Mutating an antibody Fv against an LtfC/p132/Gp6 beta-sandwich domain

The target was the LtfC/p132/Gp6 beta-sandwich domain-containing protein, possibly just one domain of it.

Target sequence: MIEPGRYDITIYQGGTFKLDLQYKDSSSNPVNMTGYVVTAKLFSRKGDTLLATFTNTFTAQSDGKFQLSLTPAQTSAITEQGQYDVLIQEPGGDRFFLLQGNAFLDIGLSSQ

Starting Fv, with heavy (HC) and light (LC) chains each numbered sequentially: VH: EVQLQQSGAELVKAGASVKLSCPASGLSVRGSNNHWVKQRPEQGLEWIGRIEMYFGDTKFDPKFQGKATITADTSSNTAYLQLSSLTSEDTAVYYCARRDVLGTTYWGQGTTLTVSS VL: DIQMTQSSSSFSVSLGDRVTITCKATEDISGHLAWYQQKPGSAPRLLISGASNLQTGVPSRFSGSGSGKDYTLSITSLQTEDVATYYCQQYYKVPFTFGGGTKLEIK

Folding the sequences together gives this model.
Amino acid sequence: MIEPGRYDITIYQGGTFKLDLQYKDSSSNPVNMTGYVVTAKLFSRKGDTLLATFTNTFTAQSDGKFQLSLTPAQTSAITEQGQYDVLIQEPGGDRFFLLQGNAFLDIGLSSQ
Amino acid sequence: EVQLQQSGAELVKAGASVKLSCPASGLSVRGSNNHWVKQRPEQGLEWIGRIEMYFGDTKFDPKFQGKATITADTSSNTAYLQLSSLTSEDTAVYYCARRDVLGTTYWGQGTTLTVSS
Amino acid sequence: DIQMTQSSSSFSVSLGDRVTITCKATEDISGHLAWYQQKPGSAPRLLISGASNLQTGVPSRFSGSGSGKDYTLSITSLQTEDVATYYCQQYYKVPFTFGGGTKLEIK
Repeated sequence: MIEPGRYDITIYQGGTFKLDLQYKDSSSNPVNMTGYVVTAKLFSRKGDTLLATFTNTFTAQSDGKFQLSLTPAQTSAITEQGQYDVLIQEPGGDRFFLLQGNAFLDIGLSSQ
Repeated sequence: EVQLQQSGAELVKAGASVKLSCPASGLSVRGSNNHWVKQRPEQGLEWIGRIEMYFGDTKFDPKFQGKATITADTSSNTAYLQLSSLTSEDTAVYYCARRDVLGTTYWGQGTTLTVSS
Repeated sequence: DIQMTQSSSSFSVSLGDRVTITCKATEDISGHLAWYQQKPGSAPRLLISGASNLQTGVPSRFSGSGSGKDYTLSITSLQTEDVATYYCQQYYKVPFTFGGGTKLEIK
């Protein structure tokens, strides 16, 4: 079954979240992401409430490398665990879900 | 494995409409885009349009605006191509192709449409 | 619309030859170029995506190169099973146009 990759993440409330990714094709070649748009969103467990929108930063775009991040302010505002996905869009408009997974919330004591 | 099993050959009178189907198995609607391609006898390939299976948004070559309608049924993982006001110029083999997130394109076997006057 | 021009509509080739097929776009397509092989009675088969990324199961004698507007498919040591029609396609900007095709024939 060809489907979005499954990868569960843990968000530490009050901390910075960063996830470094590299997009590769079926032959493990890095994909040149010039002209691509990356959208990643965190939703409640039911999927009906937007909890946060990740910031995408291309770290080596022509080599398919990018980073999804949330600031401490954003993670501090997240009060429940949920689910997320990562949607990529090619310059020509074709869209693919690259990743999906659970987003666990860890409430850090030191950040309080 | 991924399989696209297109509907069978069609013989249709000019002026009528036809709806071709492309059920797929082995891949999720969440990360696939279904494309339709026309090939007239002894001719090259023409891109008709595509649908993003999960969101349902479509794009078409302007030449097929008003001729072609593309829809999807996510519960059956099936894309459809409807052609209206058929003429002899619509006689062709119609391929569906499904693109996945890993850059692979899967092709159906093609559906032959013959438009009789 | 981006038009795709293949330099020849046919080649007469011999087994073992190195064959080069060129494809030119009217606009920069940033490597968003696919090469397809089609044999009579069959659907197209994707050989190369991203201008140079060889697909799984495609023999290594096939290679692709190019950037901007100019792209090339190369076949080294041509085999009998390589007799087919070859199409380029850009997928950078809708409509996703194909080249006119290049038919290989054994002389």

All structures and outcomes described here were predicted by a model, and none was measured in an experiment.

The first trial changed HC Glu52 to Asp in CDR-H2, where the glutamate only grazed target Arg95. Computed binding went up, and the mutant became the working design. Asp52 formed a salt bridge with Arg95, although HC Thr104 lost its hydrogen bond to target Ser26. The charge was unchanged, so the gain probably came from geometry, with the shorter side chain placing its carboxylate where the arginine could meet it.

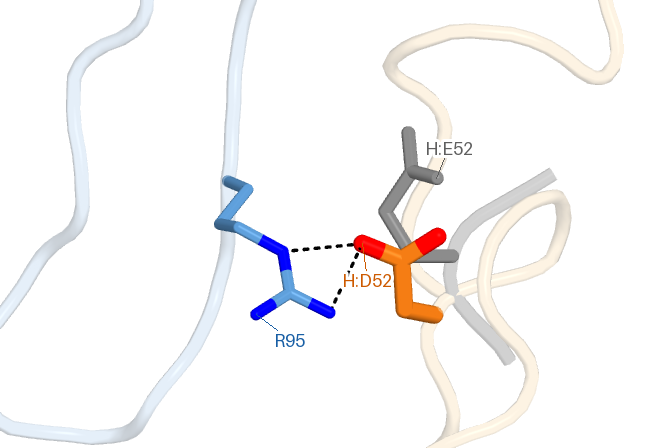
HC Glu52 to Asp beside target Arg95, with the old side chain in gray, the new one in orange and target residues in blue. The close-ups each come from a single predicted structure, whose polar contacts are dashed; some don't hold up in repeat predictions, and the text doesn't count them.

The second trial changed HC Arg99 to Glu in CDR-H3. The arginine formed salt bridges with target Glu90 and Asp94 and lay against Phe96. The mutant was far less likely to bind, by the model, and was discarded. No reliable bound arrangement emerged, so its contacts could not be read, but a carboxylate facing those acidic residues would presumably turn attraction into repulsion.

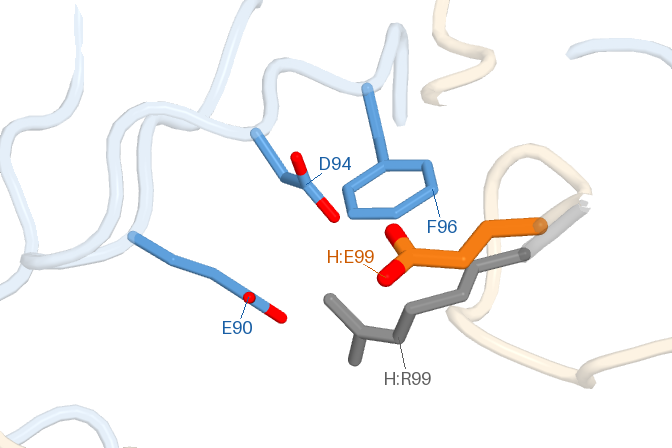
HC Arg99 to Glu, superimposed on the earlier design's pose, with target Glu90, Asp94 and Phe96.

The third trial changed the same HC Arg99 to Met, putting a long, neutral side chain by target Glu90, Asp94 and Phe96. Computed binding fell steeply, and the arginine stayed. Again the model could not place the antibody with confidence. Avoiding repulsion was apparently not enough, since methionine offered greasy bulk but nothing to balance the target's carboxylates.

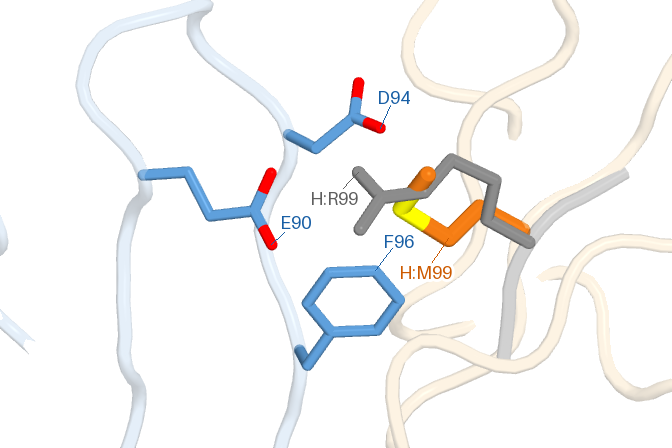
HC Arg99 to Met, overlaid on the earlier design's pose, with target Glu90, Asp94 and Phe96.

The fourth trial changed HC Arg99 to Lys at that same acidic site. It came out level in the prediction, so the working design was unchanged. Lysine kept the salt bridge to target Glu90 and the contact with Phe96 but not the bridge to Asp94, while LC Ser30 came to rest against target Thr34. This suggested that a positive charge on a long side chain mattered more than the guanidinium group itself.

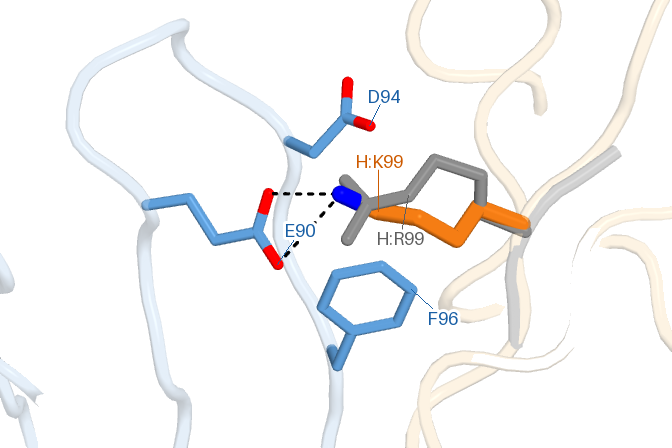
HC Arg99 to Lys with target Glu90, Asp94 and Phe96.

The fifth trial changed HC Gly103 to Arg, further along CDR-H3, where the glycine had no lasting contact with the target. The mutant came out ahead in the prediction and became the working design, now carrying HC Asp52 and Arg103. The new side chain lay along target Tyr23, Asp25 and Val31 and made a salt bridge with Glu90. HC Val101 also gained contact with target Tyr23, and LC His32 with Pro91. Arginine probably suited this unused space because its long stem could cover the target's loop while its charged tip reached the acid.

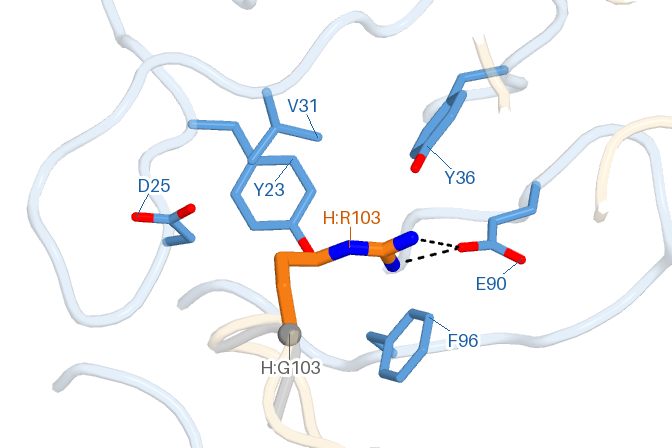
HC Gly103 to Arg among target Tyr23, Asp25, Val31, Tyr36, Glu90 and Phe96.

The sixth trial changed HC Asn33 to Arg in CDR-H1. The asparagine sat against target Asp94 and hydrogen-bonded to the backbone of Arg95. Computed binding dropped sharply, and the mutation was rejected. The model found no trustworthy binding mode. A nearby aspartate might seem to invite an arginine, but there was probably too little room here, and HC Arg50 and Arg99 already supplied positive charge to Asp94.

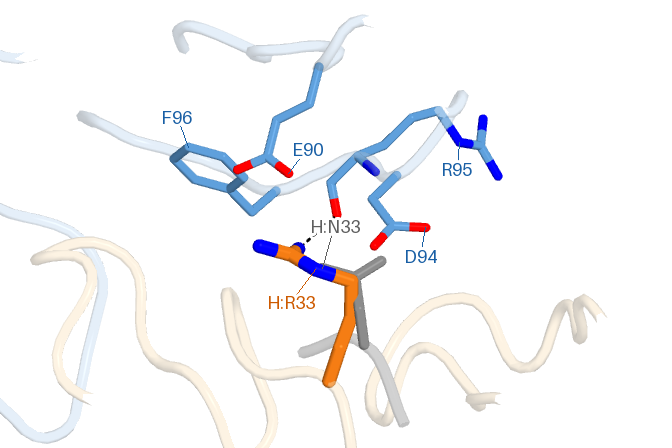
HC Asn33 to Arg with target Glu90, Asp94, Arg95 and Phe96.

The seventh trial changed LC Val94 to Thr in CDR-L3, where the valine rested on target Gly92. Computed binding held about steady, and the valine was retained. Threonine, similar in shape but more polar, only brushed Gly92, which suggested that this small contact contributed little.

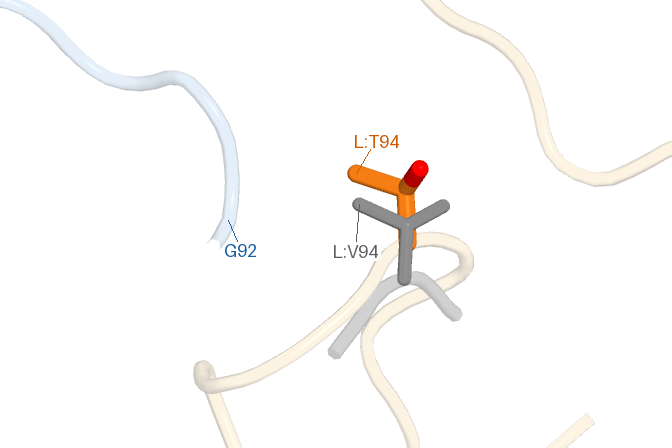
LC Val94 to Thr near target Gly92.

The eighth trial changed HC Tyr106 to Ile at the end of CDR-H3. The tyrosine had only a glancing contact with target Ile2. The mutant was about as likely to bind, by the model, and was not kept. Isoleucine made no consistent contact with the target, so the position seemed to lie outside the useful interface.

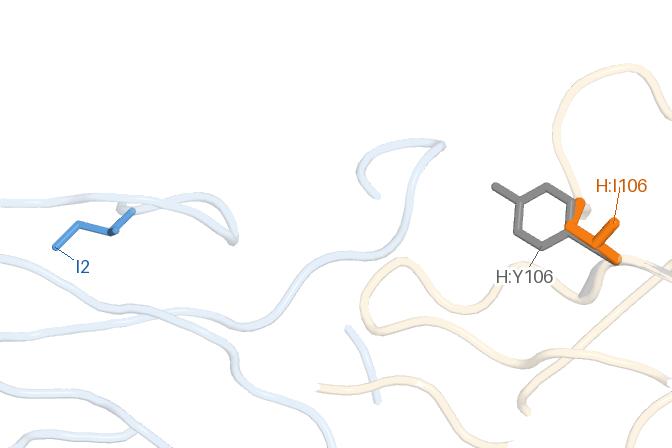
HC Tyr106 to Ile near target Ile2.

The ninth trial changed HC Phe55 to Leu in CDR-H2, where the ring lay against target Arg95 and Phe97. The two designs finished about even in the prediction, and Phe55 stayed. Leucine still touched Arg95 but no longer reached Phe97. Elsewhere, HC Arg50 came close to the like-charged target Arg95, LC His32 shifted from target Thr34 to Tyr36, and LC Val94 left Gly92. A smaller hydrophobic side chain was apparently adequate here.

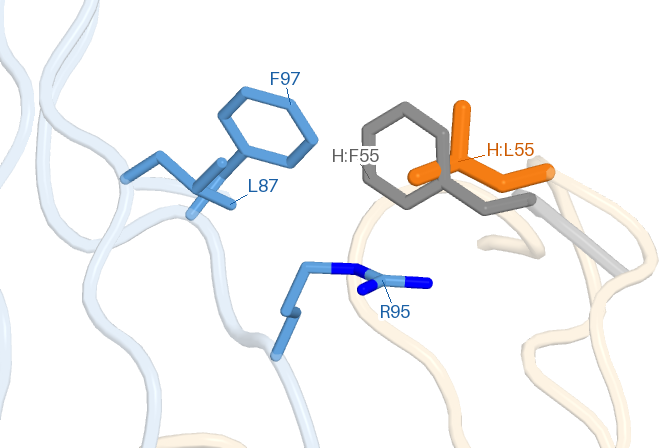
HC Phe55 to Leu with target Leu87, Arg95 and Phe97.

The tenth trial changed HC Arg99 to Gly, removing the side chain that engaged target Glu90, Asp94 and Phe96. Computed binding went down, and the arginine was kept. Glycine lost the salt bridges and scarcely met Phe96, and HC Val101 came away from target Tyr23. New contacts from HC Ser28 to target Glu3 and from HC Arg50 to the Gly93 backbone did not compensate. The loss again pointed to a need for positive charge. It was milder than with glutamate or methionine, perhaps because HC Arg103 was now present to pair with Glu90, although the differing backgrounds left that uncertain.

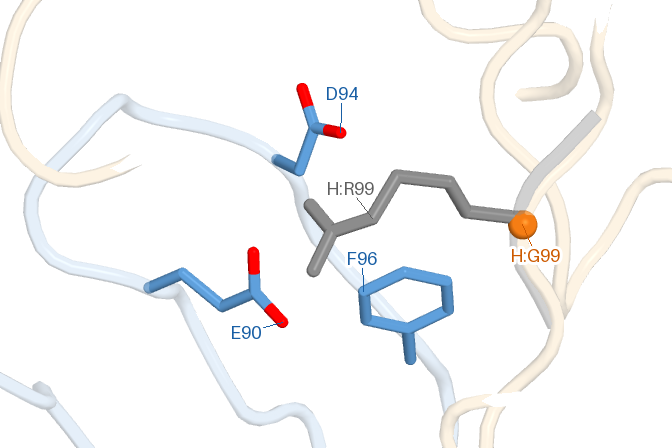
HC Arg99 to Gly with target Glu90, Asp94 and Phe96.

The eleventh trial changed HC Arg103 to Glu. The arginine covered target Tyr23, Asp25 and Val31 and paired with Glu90. The mutant came out behind in the prediction and was dropped. Glutamate still lay on Asp25 and Val31, and even hydrogen-bonded to target Tyr23 and Tyr36, but it brought a negative charge close to Glu90. HC Arg50, HC Val101 and LC Ser30 also lost contacts, while HC Ser28 gained one. The reversed charge most likely outweighed the new hydrogen bonds.

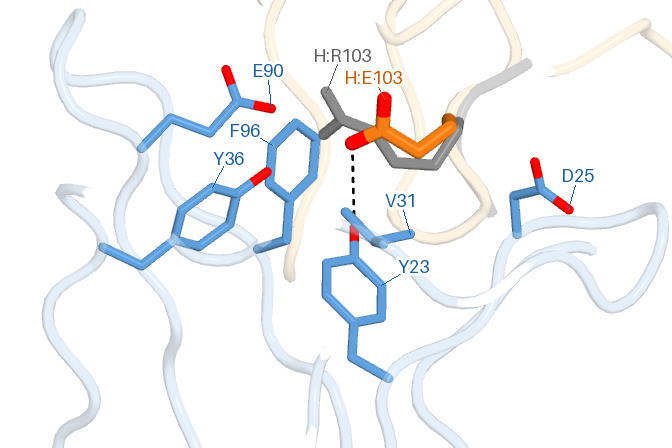
HC Arg103 to Glu among target Tyr23, Asp25, Val31, Tyr36, Glu90 and Phe96.

The twelfth trial changed HC Arg50 to Leu in CDR-H2, where the arginine leaned on target Asp94 and formed a salt bridge with it. The mutant was less likely to bind, by the model, and was set aside. Leucine hardly reached Asp94, HC Arg99 slipped off target Phe96, and LC Asn53 lost a hydrogen bond to the backbone of target Pro30, though CDR-H1 gained contacts with target Glu3, Pro4 and Phe97. The likely cost was a bulky nonpolar group beside Asp94, with no new partner replacing the lost charge.

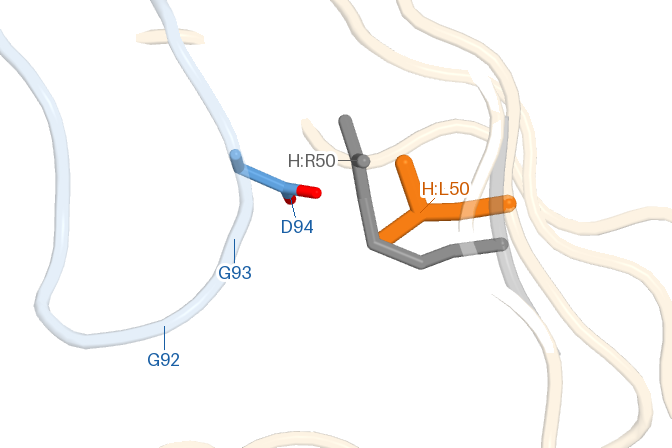
HC Arg50 to Leu with target Gly92, Gly93 and Asp94.

The thirteenth trial changed HC His35 to Lys, replacing a CDR-H1 residue that hydrogen-bonded to target Asp94. Computed binding was essentially unchanged, and the histidine remained. Despite its charge, lysine found no stable contact with the target. HC Asn33 switched from resting on Asp94 to hydrogen-bonding with it, perhaps covering the loss. HC Gly26 and Ser28 also lost their backbone hydrogen bonds to target Ile2, and the contacts did not explain why that cost so little.

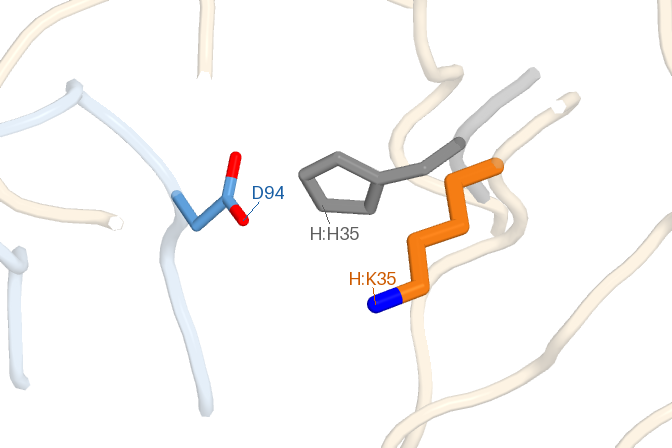
HC His35 to Lys near target Asp94.

The fourteenth trial changed HC Gly31 to Ser in CDR-H1, where the glycine only skimmed the target strand at Arg95, Phe96 and Phe97. The mutant was more likely to bind, by the model, and Ser31 joined HC Asp52 and Arg103 in the working design. Serine touched target Glu3 and hydrogen-bonded to the Phe97 backbone. HC Ser28 also met Glu3, and HC Arg30 gained a main-chain hydrogen bond with Phe97. A small hydroxyl-bearing side chain probably helped fasten the loop to the strand's edge, outweighing the packing lost by HC Arg50, HC Arg99 and LC Val94.

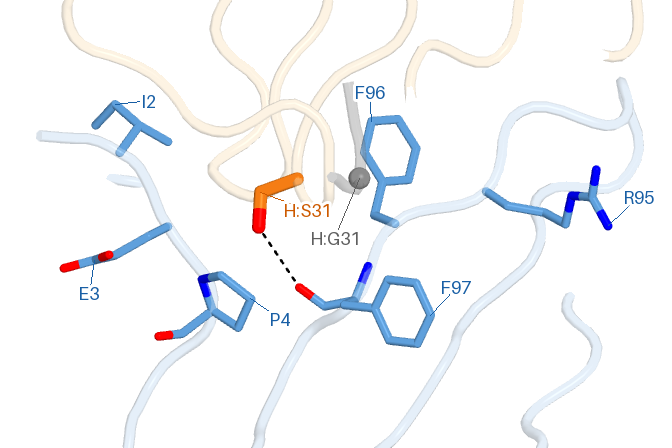
HC Gly31 to Ser with target Ile2, Glu3, Pro4, Arg95, Phe96 and Phe97.

The fifteenth trial changed HC Asn33 to Ile, at the position that touched target Asp94 and bonded to the Arg95 backbone. Computed binding declined, so the asparagine stayed. Isoleucine fitted against Asp94 and Phe96, and HC Arg99 regained Phe96, but the hydrogen bond to Arg95 was gone. So were the polar links from HC Arg30 to the target Phe97 backbone, HC His35 to Asp94 and HC Asp52 to Arg95. Taken with the arginine result, this suggested that the site needed a side chain both compact and polar.

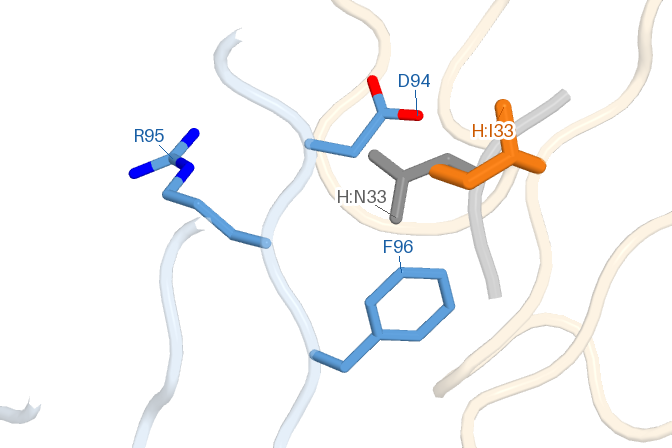
HC Asn33 to Ile with target Asp94, Arg95 and Phe96.

The sixteenth trial changed LC Leu54 to Asp in CDR-L2, where the leucine made only slight contact with target Ser27 and Asn29. It came out neither ahead nor behind in the prediction and was not adopted. Aspartate was just as loosely engaged with those residues, so the side chain's chemistry probably mattered little at this rim.

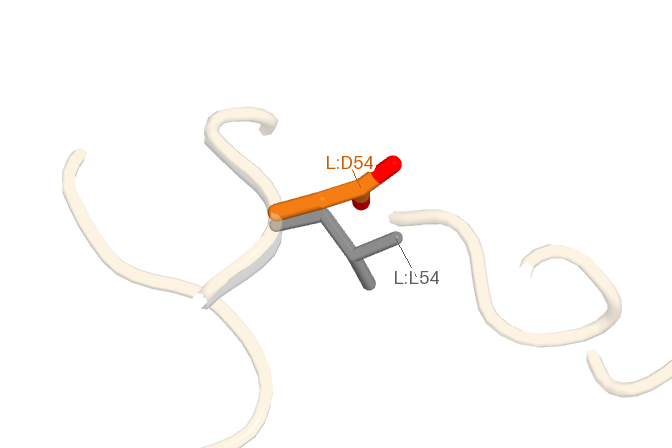
LC Leu54 to Asp, with no target residue near enough to be shown.

The seventeenth trial changed HC Arg50 to Gly, removing its salt bridge with target Asp94. Computed binding stayed about the same, and Arg50 was retained. Glycine made no persistent contact, but HC Lys59 now formed a salt bridge with Asp94. Glycine may have left room for this substitute where leucine had not, although the working design had also gained Ser31 in between. Asp94 seemed to need a positive partner in this area, though not necessarily from position 50.

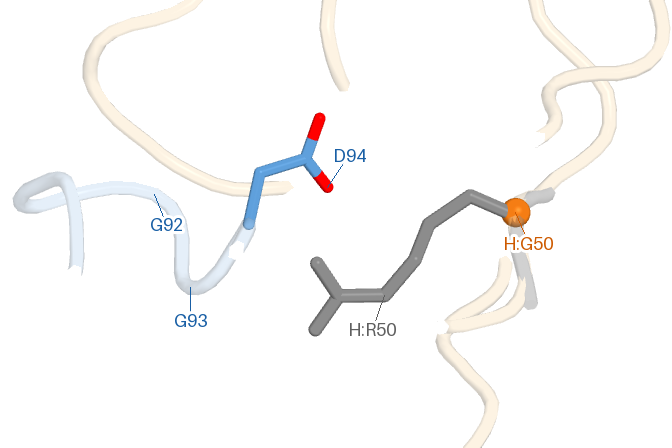
HC Arg50 to Gly with target Gly92, Gly93 and Asp94.

The best design overall came from the fourteenth trial and carried HC Gly31 to Ser, HC Glu52 to Asp and HC Gly103 to Arg. It was far more likely to bind than the starting Fv, by the model, and its interface was predicted with confidence.

Final sequence: VH: EVQLQQSGAELVKAGASVKLSCPASGLSVRSSNNHWVKQRPEQGLEWIGRIDMYFGDTKFDPKFQGKATITADTSSNTAYLQLSSLTSEDTAVYYCARRDVLRTTYWGQGTTLTVSS VL: DIQMTQSSSSFSVSLGDRVTITCKATEDISGHLAWYQQKPGSAPRLLISGASNLQTGVPSRFSGSGSGKDYTLSITSLQTEDVATYYCQQYYKVPFTFGGGTKLEIK

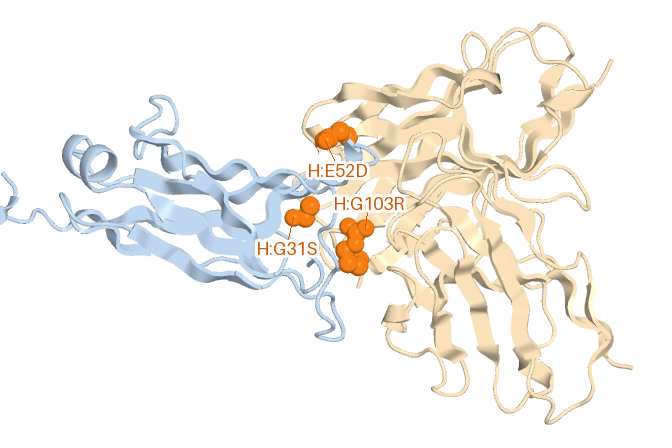
The whole final complex, with the target in pale blue, the binder in pale orange and the side chains that differ from the start as orange spheres.

Against this target, the predictions favored matching the charges around Glu90, Asp94 and Arg95, chiefly through the heavy chain. They favored arginine or lysine at HC 99, arginine at HC 103 to reach target Glu90 and cover Tyr23, Asp25 and Val31, and a positive partner for target Asp94 from HC 50 or a neighbor such as HC Lys59. Facing target Arg95, aspartate at HC 52 did better than glutamate. Along the target's strand backbone, the model preferred small hydrogen-bonding side chains, serine at HC 31 and asparagine at HC 33. Either phenylalanine or leucine served at HC 55, and the substitutions tried at HC 35, HC 106, LC 54 and LC 94 made little difference. The things to avoid, by these predictions, were an acid at HC 99 or 103, a neutral residue at HC 99, a nonpolar side chain like leucine at HC 50, and a bulky or hydrophobic replacement for HC Asn33.